Scientist: This site on the DUF2513 domain-containing protein from Clostridium perfringens mixes acidic helices with loops bearing aromatic, aliphatic and lysine side chains. A binder has to cover greasy patches without stranding the charges beside them.

The target is: MRLNLEIIRSIMLSVEENLSINELGNIDPLFPDDIVEYPELKTYPKNEVIFYIKKLIEFNLLVKGKKYINSDCPTVIGITEKGYIFIDKINSNDKWSKFKSYLKKAGTFTFETFIQVAISSMINS

The starting design, a 90-residue minibinder, is: MSEEEKWEPIFKLRRLAMEQEMIAEEGGDAEAVIDAFIELLKKLGLPSEERIEEVKKELKEYAEKGELYKAARLMGDTVEEAAEELREEQ

The predicted pose of the binder on its target:
Amino acid sequence: MRLNLEIIRSIMLSVEENLSINELGNIDPLFPDDIVEYPELKTYPKNEVIFYIKKLIEFNLLVKGKKYINSDCPTVIGITEKGYIFIDKINSNDKWSKFKSYLKKAGTFTFETFIQVAISSMINS
Amino acid sequence: MSEEEKWEPIFKLRRLAMEQEMIAEEGGDAEAVIDAFIELLKKLGLPSEERIEEVKKELKEYAEKGELYKAARLMGDTVEEAAEELREEQ
């Protein structure tokens, strides 16, 4: 299975946009079943979006919340420092194009390799 | 009407379902959460008027029996039913 980098980028940007703090100072959890309906994500297959949310949690870019009775995927209650570094590298179309060009030179890659390249400070000028 | 405005009720319904599961775990006012959930479903009009009345009856029965996890499960299932109907309208 080839990685869909556009889904990964869209998840991180959409989570950043939608995270909020409630009246008690606590993060309102984002439910994966709601995330799949966000404007930038609703055109992708839901199972693929869920897959990448799980991967982003596994590789410590998203903060895992509780898992609730109706969902196999935990809620998202934050973005890690690693996640914010990633977002900074890809949060404009220009940065994203440069990042994708760098990955193209690297050839075949895994999710782990993709993330390691993304958080490396040596790839951006 | 923005996509955010169309989906806002679905997101709120899912938060109420989460709240019900927390009440099942830790205690709280299940009746208040269930009432808020049904009120929002009625305003939304999804999945259907007939389904909303069926869900209302079942939720009230679960709450009376103290079967609060079953109430949370039904609320979550109903949210997904409503979301599916909303997707098909688009």
């Amino acid at each position: 299975m080839r990685l869909n980098l556009e889904i990964i980028r869209s998840i991180m940007l959409s989570v950043e946009e939608n995270l909020s703090i409630n009246e008690l100072g606590n993060i309102d959890p984002l439910f994966p079943d709601d995330i799949v309906e966000y404007p930038e994500l609703k055109t992708y297959p839901k199972n693929e979006v869920i897959f990448y949310i799980k991967k982003l949690i596994e590789f410590n870019l998203l903060v895992k919340g509780k898992k609730y009775i109706n969902s196999d995927c935990p809620t998202v209650i934050g973005i890690t420092e690693k996640g914010y570094i990633f977002i900074d590298k890809i949060n404009s179309n220009d940065k994203w194009s440069k990042f994708k060009s760098y990955l193209k030179k690297a050839g075949t890659f895994t999710f782990e390799t993709f993330i390691q390249v993304a958080i490396s400070s040596m790839i951006n000028s | 009407m923005s996509e955010e405005e169309k989906w806002e009720p679905i997101f709120k319904l899912r938060r109420l379902a989460m709240e019900q599961e927390m009440i099942a775990e830790e205690g709280g006012d299940a009746e208040a959460v269930i009432d808020a959930f049904i009120e929002l479903l009625k305003k939304l009009g999804l999945p259907s008027e007939e389904r909303i009345e069926e869900v209302k009856k079942e939720l009230k029965e679960y709450a009376e029996k103290g079967e609060l996890y079953k109430a949370a499960r039904l609320m979550g299932d109903t949210v997904e039913e409503a979301a599916e109907e909303l997707r098909e309208e688009q």

Colleague: It faces the target with helices 1 and 4. However believable, the structures and binding effects here are all computed, not measured.

Scientist: What does Phe11→Arg do? The binder's ring lies against the target's Asp34 and Tyr38.

Colleague: It is predicted to diminish binding sharply, and no reliable placement emerges. A nearby acid apparently cannot compensate for losing a flat, nonpolar surface.

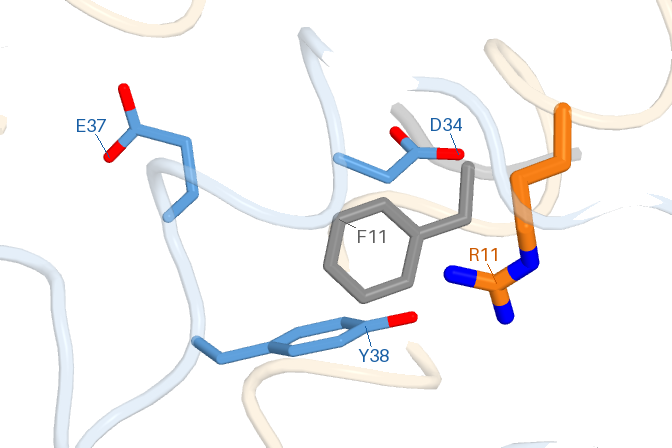
Phe11→Arg near target Asp34, Glu37 and Tyr38, with the old side chain gray, the new one orange and target residues blue. Here and below, any dashes link polar atoms that lie close in one sampled model; a bond that most other predictions lack is treated as absent in the text.

Scientist: And Arg15→Ala? That arginine rests on target Asp28 and hydrogen-bonds to the backbone of Pro29.

Colleague: The mutant badly underperforms in silico, with its position uncertain. Alanine's methyl group can't donate that bond and probably falls short of the loop.

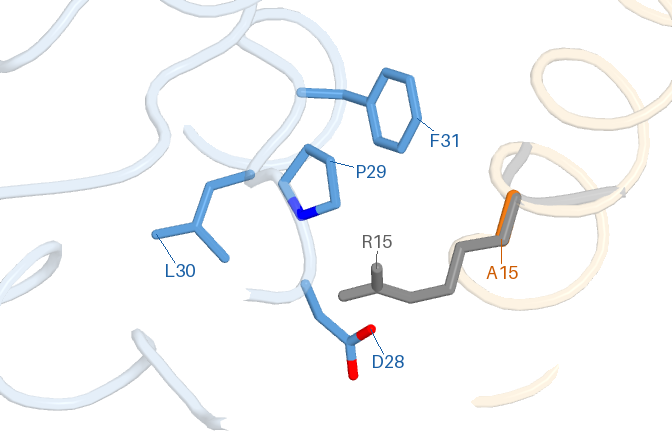
Arg15→Ala, overlaid on the earlier pose, near target Asp28, Pro29 and Phe31.

Scientist: Take Arg73→Lys with Val79→Ile. Arg73 contacts target Ile69, and its backbone bonds to Asn70. Val79 has no lasting target contact.

Colleague: Predicted binding is improved, making this the working design. Lys73 only grazes those two residues, and Ile79 stays off the target. Asn70 gains a backbone hydrogen bond from binder Ala72 and loses its bond with binder Asp77. Helix 4 may settle differently, but neither swap can be credited alone.

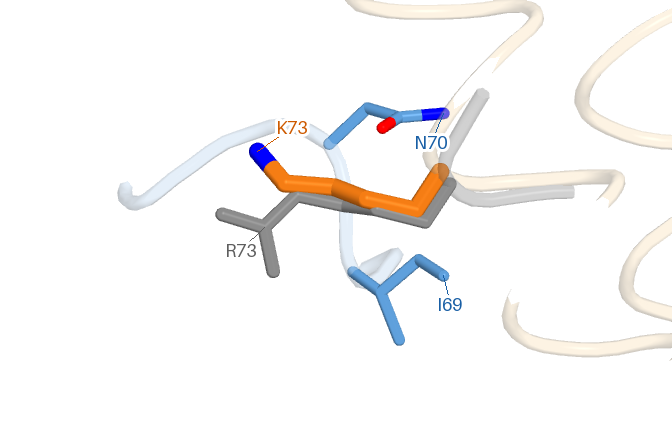
Arg73→Lys beside target Ile69 and Asn70.

Scientist: What about Ala72→Val, where the binder's backbone now bonds to Asn70?

Colleague: It outperforms the working design in silico and replaces it. Valine keeps the bond and adds contact with target Ile69, although binder Glu80 loses a salt bridge to target Lys46. Burying a little more hydrocarbon against isoleucine is the likely gain.

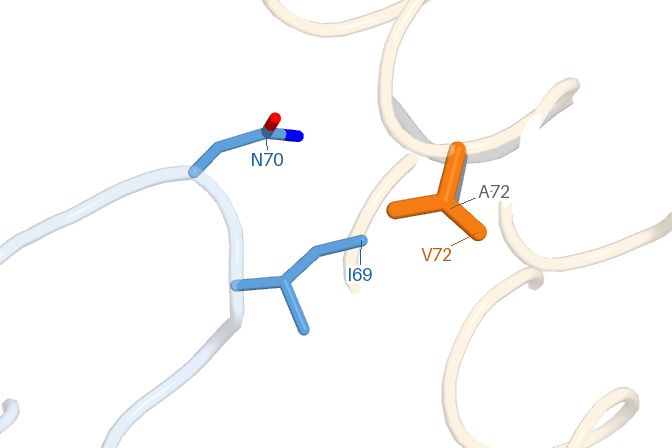
Ala72→Val beside target Ile69 and Asn70.

Scientist: Arg87 forms a salt bridge with target Glu37 but sits near the positive Lys46. How does Arg87→Tyr fare?

Colleague: It is far less likely to bind, by the model, which finds no dependable arrangement. The salt bridge seems to be worth more than relief from the like charge.

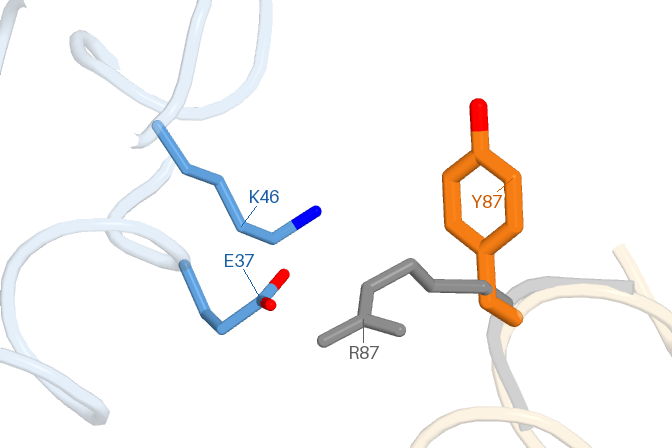
Arg87→Tyr, overlaid on the earlier pose, near target Glu37 and Lys46.

Scientist: Suppose Arg87→Asn comes with Lys73→His, whose lysine just brushes target Ile69 and Asn70.

Colleague: Predicted binding is greatly reduced, and the docking is unresolved. Short, neutral asparagine cannot replace the bridge to Glu37, which fits the tyrosine result, though histidine may contribute too.

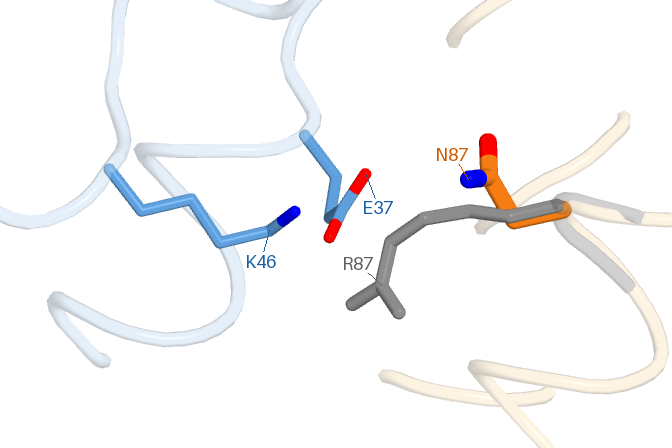
Arg87→Asn, overlaid on the earlier pose, near target Glu37 and Lys46.

Scientist: Consider Ile10→His with Glu21→Ile. Ile10 skims target Asp34, while Glu21 lies against Tyr68 and Ile69 and bonds to the latter's backbone.

Colleague: The pair is predicted to bind much worse, with no trustworthy complex. Isoleucine's side chain cannot accept a hydrogen bond, a plausible cause, but the two effects aren't separable.

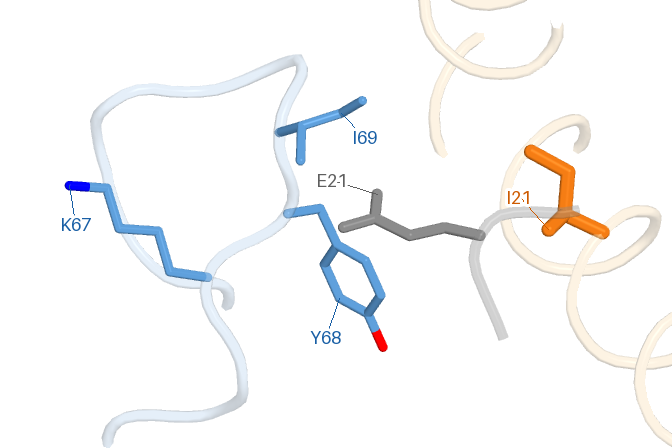
Glu21→Ile, overlaid on the earlier pose, near target Lys67, Tyr68 and Ile69.

Scientist: And Glu21→Val with Gly76→Gln? That glycine makes only glancing contact with target Asn70.

Colleague: This mutant underperforms heavily in silico and has no clear binding mode. Valine likewise gives up the bond to Ile69, and glutamine might crowd a spot where glycine fits.

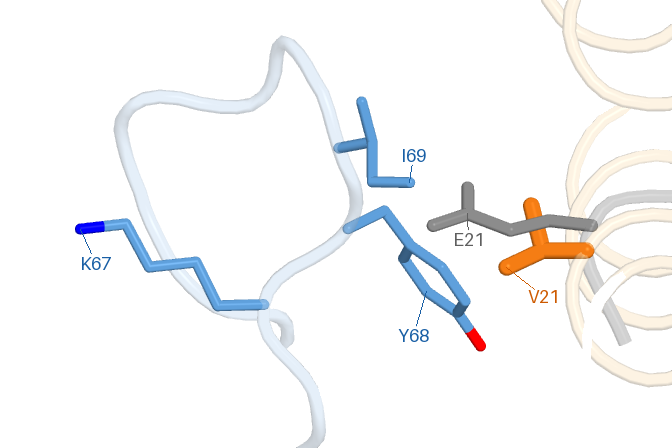
Glu21→Val near target Lys67, Tyr68 and Ile69.

Scientist: Arg14 lies across target Phe31, Asp33 and Asp34, forming a salt bridge with Asp34. What happens with Arg14→Gly?

Colleague: Predicted binding is drastically reduced, leaving the placement in doubt. Glycine removes both the charge and the long contact surface, and may also loosen helix 1.

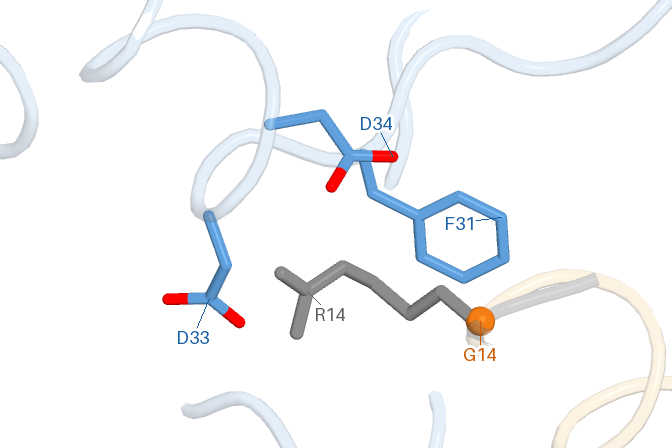
Arg14→Gly, overlaid on the earlier pose, near target Phe31, Asp33 and Asp34.

Scientist: How about Glu3→Gln with Val72→Tyr? Glu3 pairs with target Lys42, and Val72 meets Ile69 and Asn70.

Colleague: Together they make the design much less likely to bind, by the model, and no firm structure results. Tyrosine may be too large for valine's space, while glutamine forfeits a salt bridge. Either could matter.

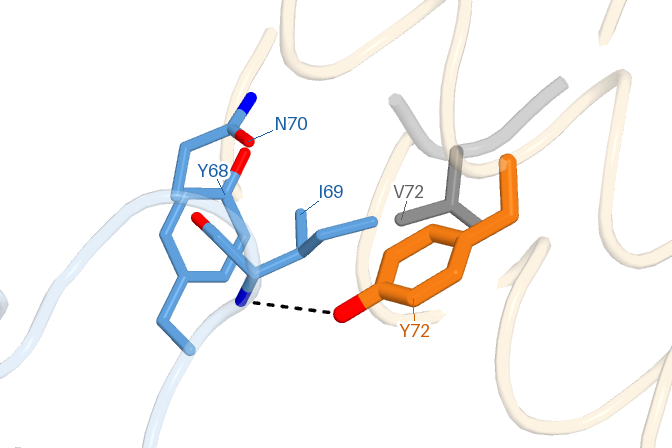
Val72→Tyr near target Tyr68, Ile69 and Asn70.

Scientist: Then there's Arg15→Met with Met18→Phe. Arg15 reaches target Asp28 and Pro29, and Met18 nestles against Phe31 and Tyr68.

Colleague: These swaps are predicted to diminish binding severely, without a convincing fit. Methionine at 15 lacks a side-chain hydrogen-bond donor, and a rigid ring at 18 may fit the target's aromatics less well than a flexible chain.

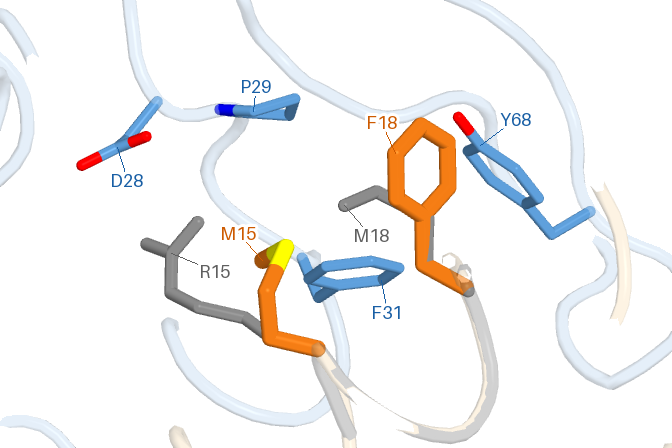
Met18→Phe and Arg15→Met, overlaid on the earlier pose, near target Asp28, Pro29, Phe31 and Tyr68.

Scientist: Binder Glu80 sits close to another acid, target Asp33. What does Glu80→Lys give?

Colleague: It is predicted to bind worse. Lysine finds no steady partner, and binder Glu3 loses its salt bridge to Lys42. Reversing a charge doesn't guarantee a new pair, though the contacts leave that distant loss unexplained.

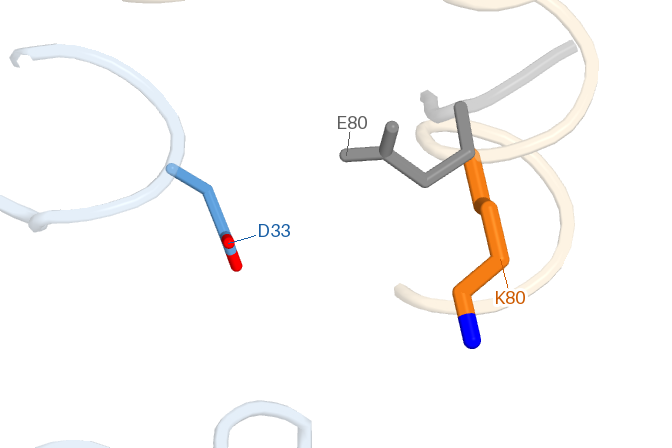
Glu80→Lys near target Asp33.

Scientist: What of Arg15→Gln with Ala17→Gln? Arg15 still bonds to the Pro29 backbone, and Ala17 lightly touches target Asn70.

Colleague: The mutant underperforms by a wide margin in silico, and its orientation is uncertain. Glutamine can donate hydrogen bonds, so added bulk at 17 may be the trouble, but losing arginine could matter as well.

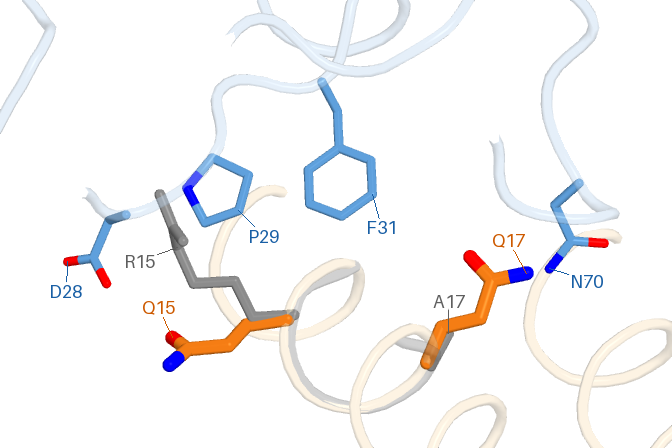
Arg15→Gln and Ala17→Gln, overlaid on the earlier pose, near target Asp28, Pro29, Phe31 and Asn70.

Scientist: And Glu3→His, at the residue that forms the salt bridge with target Lys42?

Colleague: That is predicted to boost binding, so it joins the working design. Histidine hydrogen-bonds to the backbone of target Glu37 and lies against Pro39 and Lys42. A ring offering both a bond and surface contact seems to outweigh an ion pair that water can compete with.

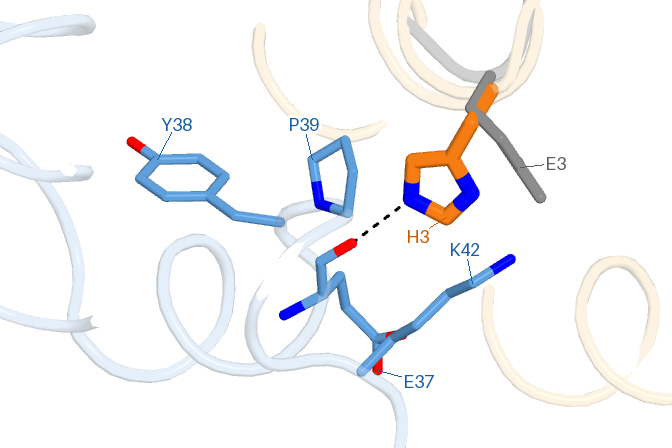
Glu3→His near target Glu37, Tyr38, Pro39 and Lys42.

Scientist: What does Glu21→Trp do alone, given glutamate's contacts with target Tyr68 and Ile69?

Colleague: Predicted binding is steeply reduced, with no credible docking. Like isoleucine and valine, tryptophan lacks glutamate's acceptor oxygens. That suggests the bond to the Ile69 backbone matters more than hydrophobic surface here, though size may also count.

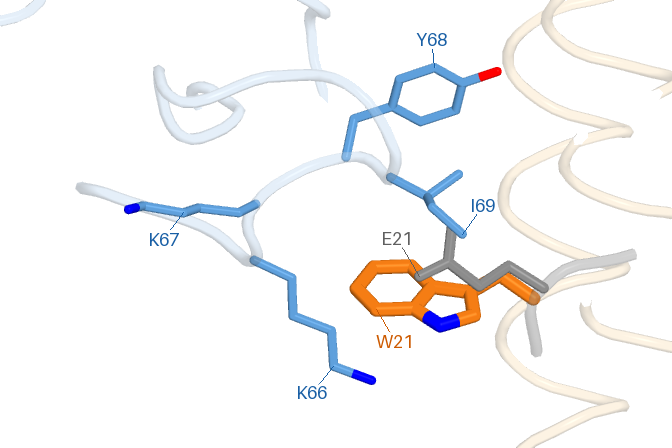
Glu21→Trp near target Lys66, Lys67, Tyr68 and Ile69.

Scientist: Binder Trp7 leans on target Glu37. How does Trp7→Glu turn out?

Colleague: Binding is far less likely, by the model, and the complex is poorly defined. The swap removes a broad ring and brings an acid to an acidic helix, probably a double penalty.

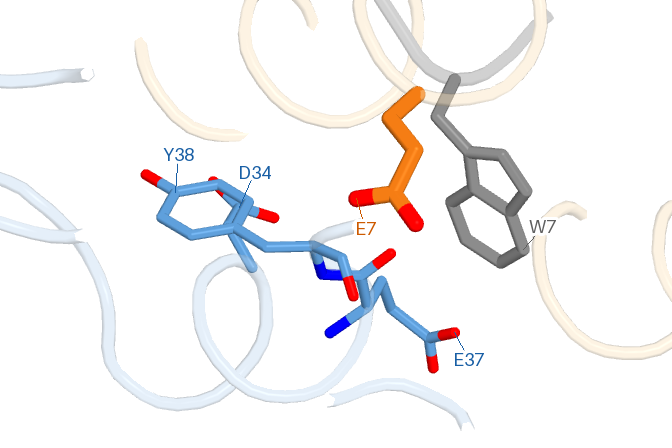
Trp7→Glu, overlaid on the earlier pose, near target Asp34, Glu37 and Tyr38.

Scientist: Take Arg15→Gln with Tyr69→Asp. In the current working design, Arg15 merely grazes target Phe31, and the binder's Tyr69 grazes the target's Ile69.

Colleague: The combination is predicted to bind worse. Gln15 bonds to the Pro29 backbone, while Asp69 makes no lasting contact. Target Ile69 gains contact with binder Ala17 but stops resting against Glu21, and Val72 loses its bond to Asn70. Disturbing that loop may be the cost, though neither swap is isolated.

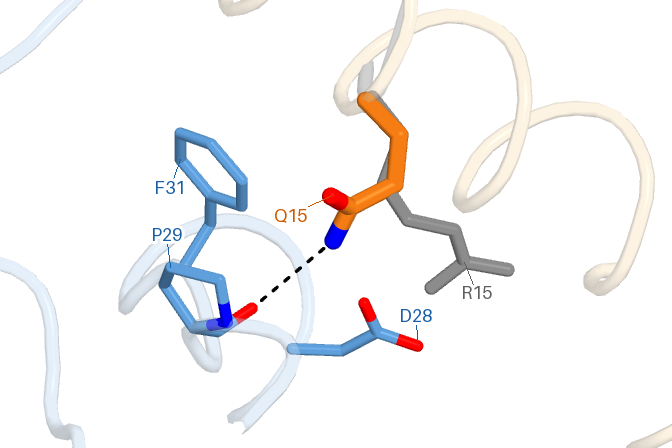
Arg15→Gln near target Asp28, Pro29 and Phe31.

Scientist: And Lys73→Tyr, where the lysine only skims target Ile69 and Asn70?

Colleague: It underperforms in silico. Tyrosine does settle against Ile69, and binder Arg15 regains its bond to Pro29, so the contacts don't explain the decline.

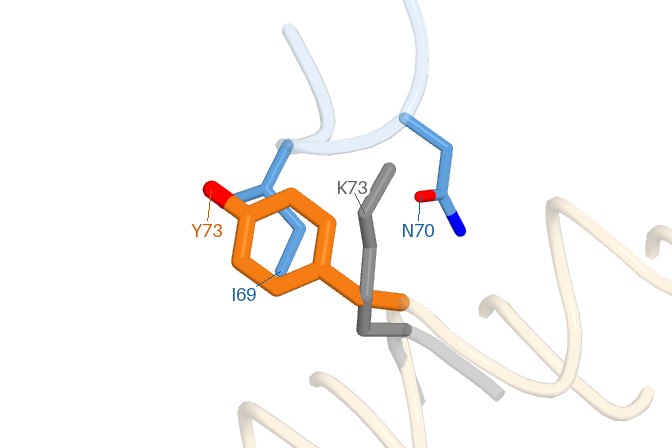
Lys73→Tyr beside target Ile69 and Asn70.

Scientist: Which design comes out best overall?

Colleague: The one carrying Glu3→His, Ala72→Val, Arg73→Lys and Val79→Ile. It is predicted to bind far better than the start, with a confidently modelled interface.

Its sequence is: MSHEEKWEPIFKLRRLAMEQEMIAEEGGDAEAVIDAFIELLKKLGLPSEERIEEVKKELKEYAEKGELYKAVKLMGDTIEEAAEELREEQ

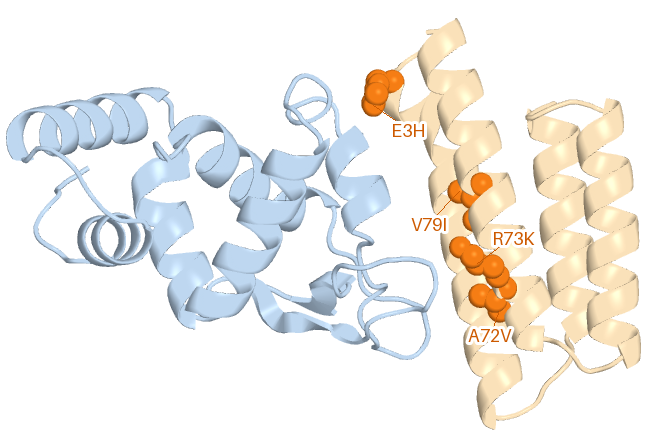
The final complex, with the target pale blue, the binder pale orange and side chains that differ from the start as orange spheres.

Scientist: So what does this target want from a binder?

Colleague: The predictions favor rings at binder positions 7 and 11, against the target's Glu37, Asp34 and Tyr38, with Arg14 and Arg87 pairing with Asp34 and Glu37. Histidine at 3 adds a backbone bond and contact with Pro39 and Lys42.

At the loop holding target Tyr68, Ile69 and Asn70, they favor glutamate at 21 as a hydrogen-bond acceptor and a modest hydrophobe, valine, at 72. Met18 covers target Pro29, Phe31 and Tyr68, and Glu25 pairs with Lys66, though neither is changed on its own. Arginine remains preferred at 15, despite its faint final contact.

They argue against charges in place of the rings, stripping those arginines, hydrophobes at 21, tyrosine at 73 and lysine at 80. Extra bulk at 17, 72 or 76 is also suspect, on the weaker evidence of paired swaps.